# Mutating an antibody Fv against a GNAT family N-acetyltransferase

The target is a GNAT family N-acetyltransferase from the Terrabacteria group.

Target sequence: MISRFLADESYWAEGRPRDLVERSIANSLNLGLYEDDRQLGFARVVTDRATFAWICDVLILSEARGKGLGTWLMECVIDHPDLHGLRRFMLVTRDAHEVYRRVGFTELPYPSRIMVRQDRSTSG

Starting Fv, numbered sequentially along each chain: VH: EVQLQQSGTVLARPGASVKMSCEASGYTFTALYFHWVKQRPGQGLEWIGAIRARSGITSYIQKFKGKAKLTAVTSTTSVYMELSSLTNEDSAVYYCTLQDYVEEQFYWGQGTLVTVSA VL: EIVLTQSPVTLSVTPGDSVSLSCRASRDDMLAVHWFQQTSHESPRLLIKYNSKLNSGIPSRFSGSGSGTDFTLSINSVETEDFGMYFCQQSGLWSATFGGGTKLEIK

A model of the two together, with the target as the first chain:
């Protein structure tokens, strides 16, 4: 049986300073996906728990991929009690669009209305 | 192929309650939010509410809070709508619908006719 | 709470005419609007999705446009099977809104 727990696993943050990872986790809603004692996945959500949520890190271990676990983890995210009733969930994905469509995400109807200010390049 | 099968026609008296069902089959997506829509004869479509089948969590438009009750059975693809304290204004066809975000489709049940008469 | 207002309420035309049906939202909320046809006592049929995408199997005489608060369904050269009711809809996972409908009828 797979269950959900808060995650503190450092390998999810490869390429980030430890103190940055710790602050991001402390200020986010975090979900861990486990099989027994082994963590298979992690999701991090930045939210005010009232109006919106930004889905940040959604990671599945490479050896656990291809089993529908990404979709299942996202179902746990969108069904989380603290996230019920939010107006909007948002995320960025390069190549996992179908996973998110399965849980109800769509492309933006007006992409030009989303603006970005790029202050720093990301390390990964 | 996705299909929504609804329960049959209901004849009811004023003041009674009715419970109708909607069962989905053939779907491959997991965002199972069943929406219910009312249509009185010769009238437009009126949204009632929605239920997440997996969780049983519901949302209703204010007009139908207390009138409609949506439920789901855990681990099934069936949902139910109960209408209480029936009046003539509740005589309508009631549709269940699903939106498929992967294939970008909407699926409609065949509708359940409810007739309320003294 | 989004309200969708369709106009005209009724549109009488001759087959071969081209028409436009209007759907106006009460506010701009980055809406994706879908259009349905109901030509009998059967369930509505999806014509246009996400403002302007033609649904599979729908004739190319149907098209959709619009953004913000103003959305349009266009029918080039109305055919006899096109008469019936047309509804616009916006939807989310937990809610939906329908316009009041436009009846397209033969003149």
């Amino acid at each position: 049986m797979i269950s959900r727990f808060l995650a503190d696993e450092s390998y999810w943050a490869e390429g980030r300073p430890r103190d940055l990872v710790e602050r991001s986790i402390a200020n986010s809603l975090n979900l861990g996906l486990y099989e027994d004692d082994r963590q298979l996945g992690f999701a991090r959500v930045v939210t005010d728990r009232a109006t919106f949520a930004w889905i940040c890190d959604v990671l599945i271990l490479s050896e656990a991929r291809g089993k529908g676990l990404g979709t299942w983890l996202m179902e746990c995210v969108i069904d989380h009690p603290d996230l019920h009733g939010l107006r909007r969930f948002m995320l960025v994905t390069r190549d996992a669009h179908e996973v998110y469509r399965r849980v109800g995400f769509t492309e933006l109807p007006y992409p030009s209305r989303i603006m970005v200010r790029q202050d720093r390049s990301t390390s990964g | 192929e996705v299909q929504l099968q609804q329960s049959g026609t209901v004849l009811a008296r004023p003041g009674a309650s009715v419970k109708m069902s909607c069962e989905a089959s053939g779907y491959t997506f997991t965002a199972l939010y069943f929406h219910w829509v009312k249509q009185r004869p010769g009238q437009g479509l009126e949204w009632i509410g929605a239920i997440r089948a997996r969780s049983g969590i519901t949302s209703y438009i204010q007009k139908f809070k207390g009138k409609a009750k949506l439920t789901a059975v855990t681990s099934t693809t069936s949902v139910y709508m109960e209408l209480s304290s029936l009046t003539n204004e509740d005589s309508a066809v009631y549709y269940c619908t699903l939106q498929d975000y992967v294939e970008e489709q909407f699926y409609w049940g065949q509708g359940t006719l409810v007739t309320v008469s003294a | 709470e989004i309200v969708l207002t369709q106009s005209p309420v009724t549109l009488s035309v001759t087959p071969g005419d081209s028409v436009s049906l209007s759907c106006r939202a009460s506010r701009d909320d980055m809406l994706a609007v879908h259009w349905f046809q109901q030509t009998s006592h059967e369930s509505p049929r999806l014509l246009i999705k996400y403002n302007s995408k033609l649904n599979s199997g729908i004739p190319s005489r149907f098209s959709g446009s619009g953004s913000g608060t103003d959305f349009t369904l266009s029918i080039n050269s109305v055919e006899t099977e096109d008469f019936g009711m047309y509804f616009c809809q916006q939807s989310g996972l937990w809610s939906a809104t329908f316009g009041g409908g436009t009846k397209l009828e033969i003149k």

All structures and changes in binding described here are computed predictions rather than experimental observations.

## Light-chain D28→L + D29→N

This double mutant is predicted to diminish binding, so the starting design remains the incumbent. Light-chain D28 forms a salt bridge with target R113, and D29 pairs with target R87 and R88. The leucine rests against R113 without a complementary charge, while the asparagine only grazes target Y110. Two backbone hydrogen bonds to Y110 also disappear, although light-chain N51 gains a bond to it. This basic patch appears to prefer acidic partners.

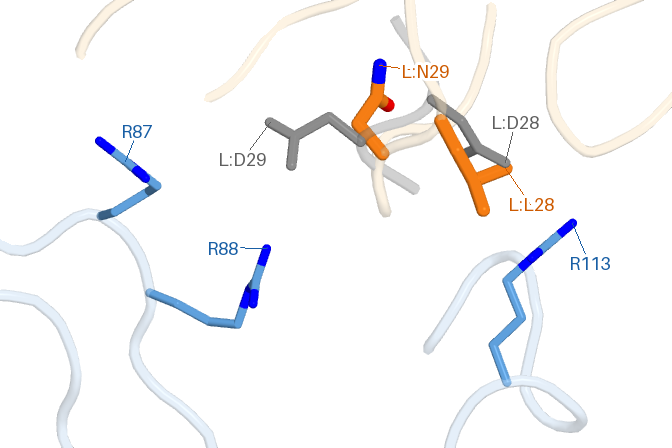
Light-chain D28→L + D29→N near target R87, R88 and R113, with old side chains gray, new ones orange and target residues blue. Here and below, any dashes link polar atoms that lie close in one sampled model; the discussion ignores those that don't recur across predictions.

## Heavy-chain A31→V + Y101→F + light-chain A32→V

The predicted effect is positive, and this mutant becomes the incumbent. Heavy-chain V31 packs against target R102 and V103, giving up the alanine's backbone hydrogen bond to R102. Heavy-chain F101 keeps the contact with target G104 but drops the one with T106. Light-chain V32 settles against target P109, which alanine scarcely reaches. The two valines plausibly fill spare room at the interface, though no single mutation can be credited.

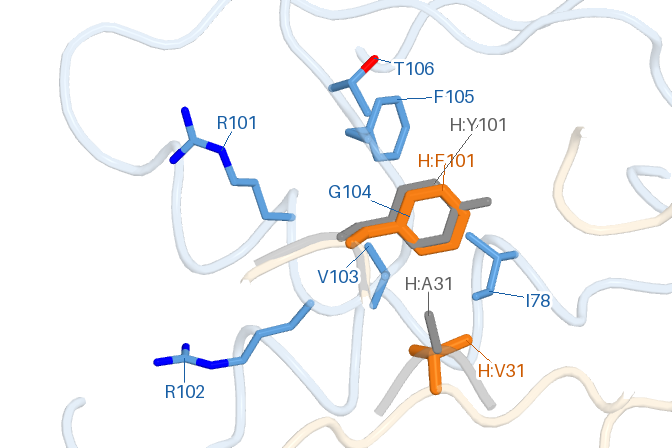
Heavy-chain A31→V + Y101→F beside target R102, V103, G104 and T106.

## Heavy-chain R54→W + light-chain D28→Q + V32→P

These mutations are predicted to diminish binding sharply and are discarded. Heavy-chain W54 lies against target D79 in place of the arginine's salt bridge to target E75, and heavy-chain R52 loses its own bridge to E75. Light-chain Q28 touches target R113 without pairing charges, while light-chain P32 still meets target P109. The loss of charge pairing on both chains is the likeliest cause.

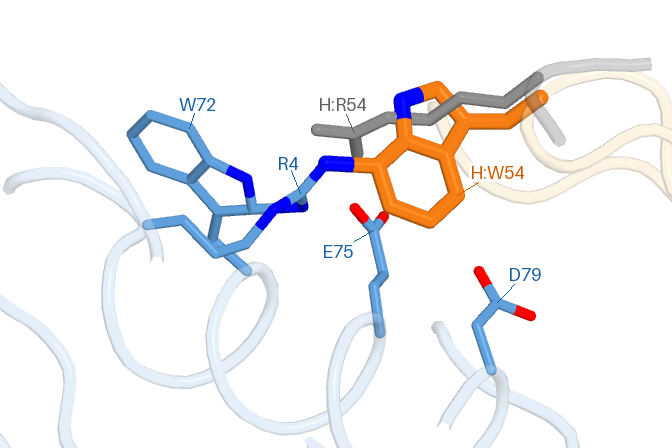
Heavy-chain R54→W near target W72, E75 and D79.

## Heavy-chain S55→D + light-chain Y50→W

The predicted effect of this pair is strongly negative, and the incumbent stays. Heavy-chain S55 only brushes target D79, but aspartate puts a second negative charge beside it. Light-chain W50 contacts target T106 as the tyrosine does. Heavy-chain V31 also loses its packing with target R102 and V103, and heavy-chain R52 its bridge to target E75. Repulsion may unsettle these loops, although the bulkier tryptophan could contribute.

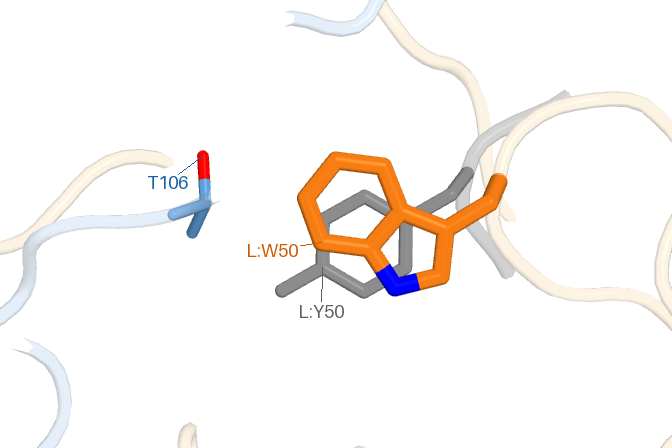
Light-chain Y50→W next to target T106.

## Heavy-chain F101→Q + V102→E + light-chain W94→H

This combination is predicted to diminish binding and is not kept. Heavy-chain Q101 preserves the contact with target G104. Heavy-chain E102 exchanges the valine's packing against target R101 and R102 for a salt bridge to R102, but also approaches the acidic target E98. Light-chain H94 loses the tryptophan's contact with target H84. Repulsion and lost ring packing may together outweigh the new bridge.

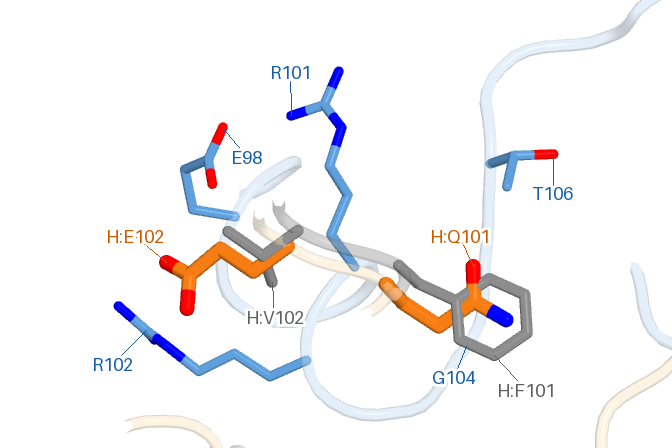
Heavy-chain F101→Q + V102→E with target E98, R101, R102 and G104.

## Heavy-chain R54→E + I57→V + light-chain D29→A

A large negative effect is predicted, leaving the incumbent in place. Reversing the charge at heavy-chain position 54 removes the salt bridge to target E75, and light-chain A29 gives up the bridges to target R87 and R88. Heavy-chain V57 meets target H84 more closely than isoleucine does, but that gain seems small beside the broken charge pairs.

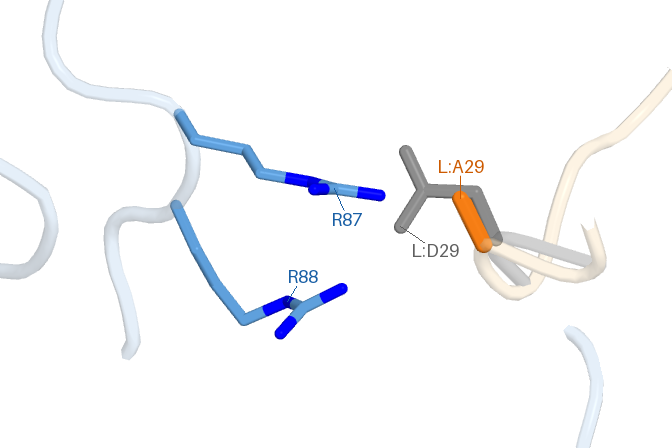
Light-chain D29→A beside target R87 and R88.

## Heavy-chain I57→G + V102→L

Predicted binding is essentially unchanged, so the incumbent is retained. Glycine removes the isoleucine's faint contacts with target D79 and H84. Leucine keeps the valine's contacts with target R101 and R102 and extends to E98. Elsewhere, heavy-chain V31 parts from R102 and light-chain N51 loses its hydrogen bond to target Y110. These changes may be minor, or they may cancel.

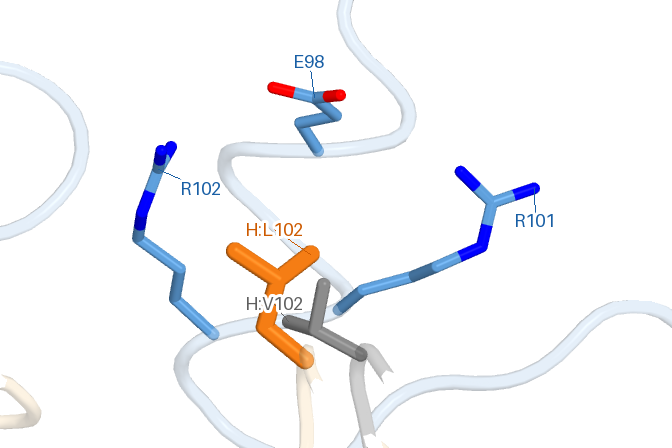
Heavy-chain V102→L near target E98, R101 and R102.

## Heavy-chain A53→L + F101→Y + light-chain S52→N

The predicted effect is neutral, and the mutant is not adopted. Neither heavy-chain position 53 nor light-chain position 52 holds a lasting target contact before or after. Restoring heavy-chain Y101 recovers the contact with target T106 alongside G104. The hydroxyl therefore seems to matter little, which hints that the earlier gain owes more to the two valines than to Y101→F.

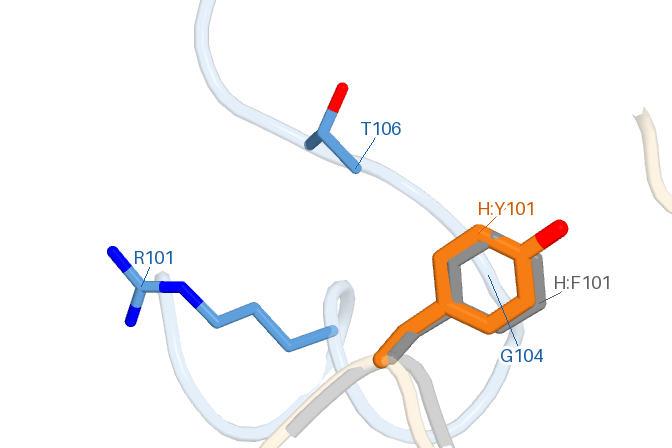
Heavy-chain F101→Y with target R101, G104 and T106.

## Heavy-chain Y33→W + I57→V + Q99→R

These three mutations are predicted to boost binding and are carried forward. Heavy-chain W33 packs against target I78, a helix residue that the tyrosine only skims, and heavy-chain V57 closes on target D79. Heavy-chain S55 gains a hydrogen bond to D79 and light-chain L93 reaches I78, although heavy-chain V31 leaves target V103. A snugger fit around this helix is a plausible explanation. Heavy-chain position 99 has no stable target contact with either side chain, so its role is unclear.

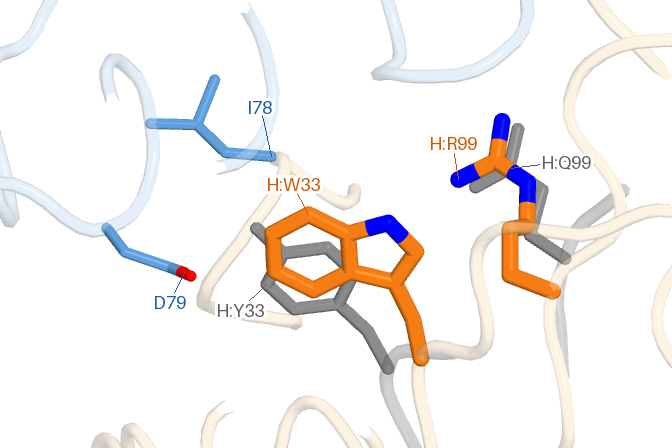
Heavy-chain Y33→W + Q99→R with target I78 and D79.

## Light-chain S52→N + S95→T

No appreciable change in binding is predicted, and the incumbent stands. Both positions lie in binding loops, yet neither engages the target consistently before or after mutation. A neutral result fits mild polar substitutions outside the contact surface.

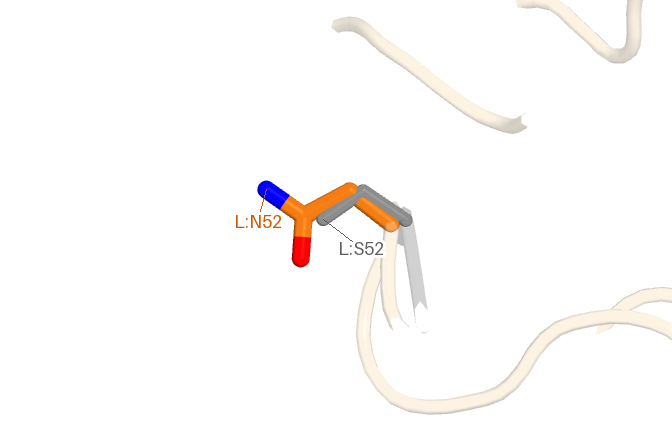
Light-chain S52→N, with no target residue near enough to show.

## Heavy-chain W33→F + light-chain A96→L

This pair is predicted to boost binding, giving a new incumbent. Heavy-chain F33 keeps the contact with target I78 using a smaller, wholly nonpolar ring. Heavy-chain V31 regains target V103, while heavy-chain V102 releases target R101. Light-chain L96, like the alanine, makes no persistent target contact. The smaller ring may let its loop seat better, or the leucine may act indirectly; the contacts do not settle the question.

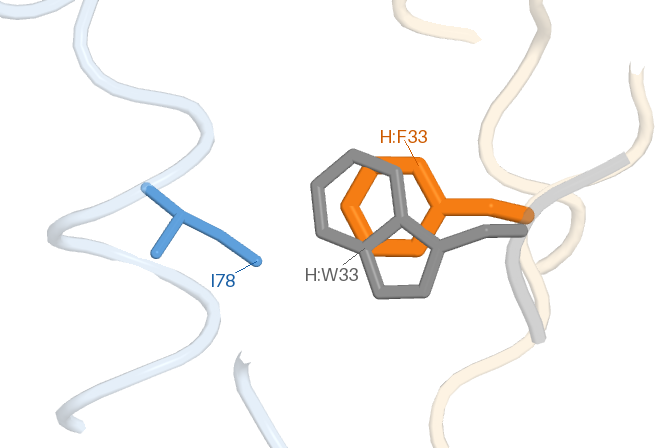
Heavy-chain W33→F next to target I78.

## Heavy-chain R54→K + light-chain W94→S

The predicted effect is negative, and both mutations are dropped. Lysine preserves the arginine's salt bridge to target E75, whereas serine loses the tryptophan's packing with target H84. Heavy-chain F33 also separates from target I78, and new contacts from heavy-chain F101 and V102 apparently do not compensate. Removal of the large ring is the more obvious suspect, though the lysine cannot be cleared.

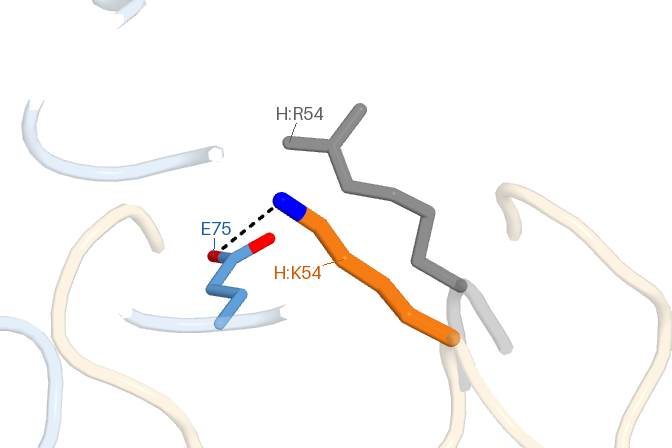
Heavy-chain R54→K beside target E75.

## Heavy-chain V31→N + V102→Y + light-chain W94→F

This mutant is predicted to diminish binding and is set aside. Heavy-chain V31 fits against target E75, R102 and V103, all of which the polar asparagine merely grazes. Heavy-chain Y102 keeps target R102 and adds E98, and light-chain F94 still meets target H84. Since both aromatic replacements stay in contact, looser packing at position 31 is a reasonable explanation, perhaps with the lost packing between heavy-chain R52 and target D79.

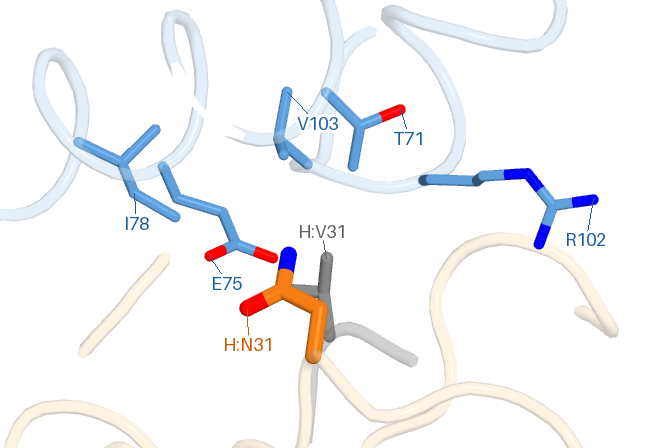
Heavy-chain V31→N among target E75, I78, R102 and V103.

## Heavy-chain R52→N + F101→Y

A negative effect on binding is predicted, so the incumbent is kept. Heavy-chain R52 lies along target E75 and D79 and forms salt bridges with both. The shorter, neutral asparagine offers them only hydrogen bonds. Heavy-chain Y101 contacts target G104 just as phenylalanine does. Because F101→Y also occurs in an earlier neutral mutant, losing the arginine probably accounts for the decline.

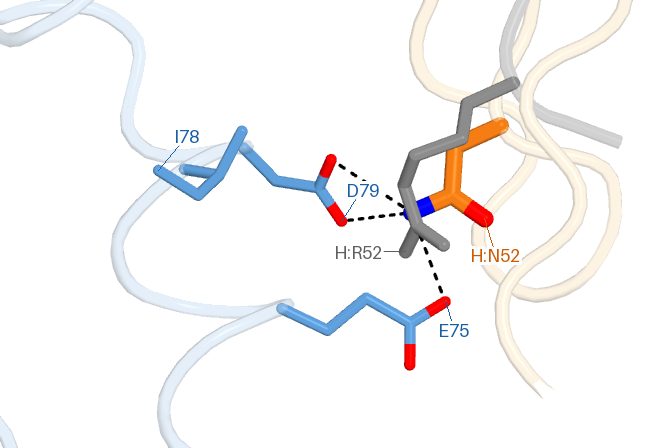
Heavy-chain R52→N near target E75, I78 and D79.

## Heavy-chain V31→L + T58→H + light-chain L31→E

Together these mutations are predicted to diminish binding, and none is retained. Heavy-chain L31 keeps the valine's contacts with target R102 and V103 but trades target E75 for I78. Heavy-chain position 58 stays at the edge of target H84. Light-chain E31 retains the backbone hydrogen bond to target Y110. So little is lost that the contacts do not clearly explain the result.

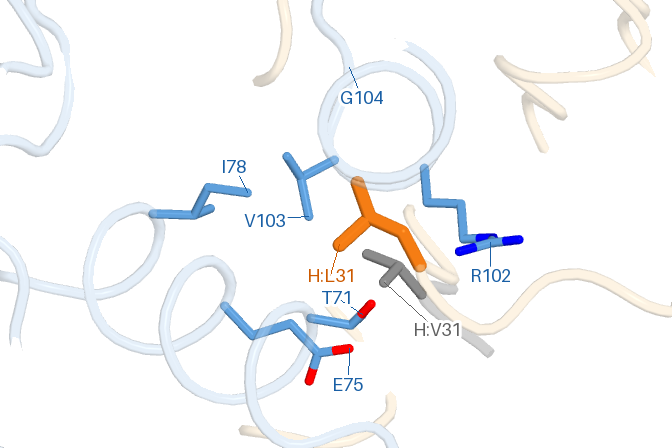
Heavy-chain V31→L with target E75, I78, R102 and V103.

## Heavy-chain F33→Y + S55→A + light-chain L93→K

Here the predicted effect is strongly negative, and the incumbent holds. Heavy-chain Y33 loses the phenylalanine's contact with target I78, and heavy-chain A55 lacks the hydroxyl that bonds to target D79. Light-chain K93 still touches I78 and adds hydrogen bonds to the target backbone at I78 and L83, but light-chain W94 leaves target H84. The new polar contacts seem a poor exchange for the previous fit around the helix.

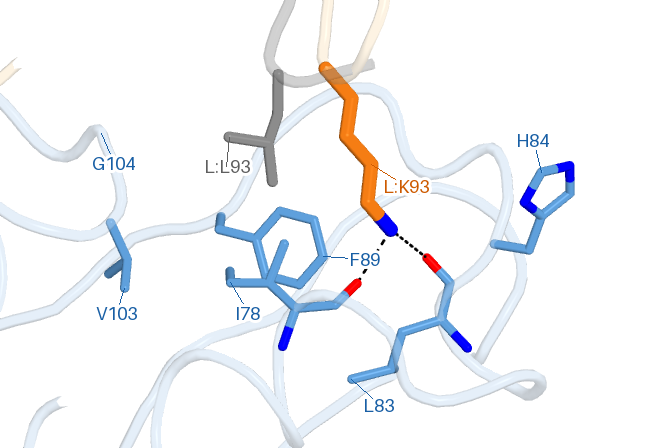
Light-chain L93→K near target I78, L83 and H84.

## Heavy-chain V31→Y + light-chain L93→H + W94→E

This set is predicted to diminish binding greatly and is rejected. Heavy-chain Y31 contacts target I78 and V103 but gives up E75 and R102. Light-chain H93 leaves I78 for target F89 and the backbone of L86 and R87, while light-chain E94 loses target H84. Heavy-chain F33 and S55 also disengage from target I78 and D79, respectively. Added bulk and polarity probably disrupt this largely nonpolar cluster.

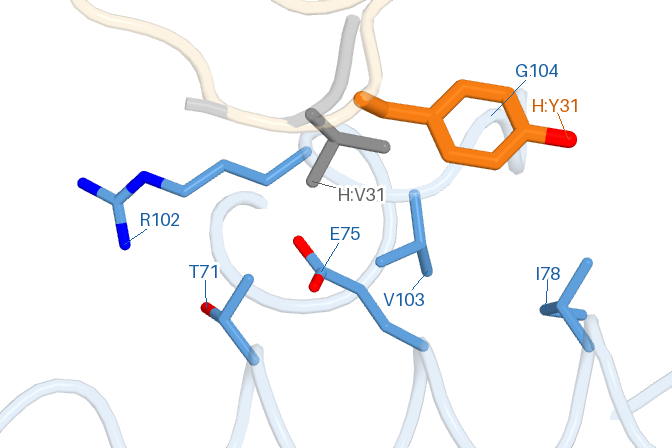
Heavy-chain V31→Y among target E75, I78, R102 and V103.

## The resulting design and what the predictions favor

The best design carries heavy-chain A31→V + Y33→F + I57→V + Q99→R + Y101→F and light-chain A32→V + A96→L. Its predicted binding is far better than that of the starting Fv, and its interface is modelled with confidence.

Final Fv: VH: EVQLQQSGTVLARPGASVKMSCEASGYTFTVLFFHWVKQRPGQGLEWIGAIRARSGVTSYIQKFKGKAKLTAVTSTTSVYMELSSLTNEDSAVYYCTLRDFVEEQFYWGQGTLVTVSA VL: EIVLTQSPVTLSVTPGDSVSLSCRASRDDMLVVHWFQQTSHESPRLLIKYNSKLNSGIPSRFSGSGSGTDFTLSINSVETEDFGMYFCQQSGLWSLTFGGGTKLEIK

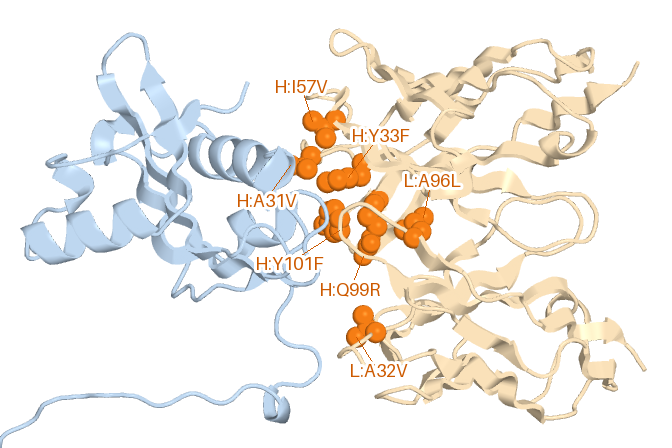
The final complex, with the target pale blue, the binder pale orange and side chains that differ from the start as orange spheres.

Every mutant combines several mutations, so preferences at single positions are inferences. The predictions favor complementary charges at two patches. Basic heavy-chain R52 and R54 face target E75 and D79, supported by a hydrogen bond from heavy-chain S55. Acidic light-chain D28 and D29 face target R113, R87 and R88.

Elsewhere, they favor nonpolar side chains of fitting size: valine at heavy-chain 31 against target R102 and V103, phenylalanine at heavy-chain 33 and leucine at light-chain 93 against target I78, tryptophan at light-chain 94 against target H84, and valine at light-chain 32 against target P109. Light-chain M30 and nearby hydrogen bonds hold target Y110, though M30 is untested. Heavy-chain 101 appears to accept phenylalanine or tyrosine.

The predictions disfavor neutralizing or reversing the paired charges, placing acids beside target D79 or E98, replacing light-chain W94, and putting a larger or polar residue in place of heavy-chain V31. A new hydrogen bond or salt bridge is not expected to help when it costs established packing.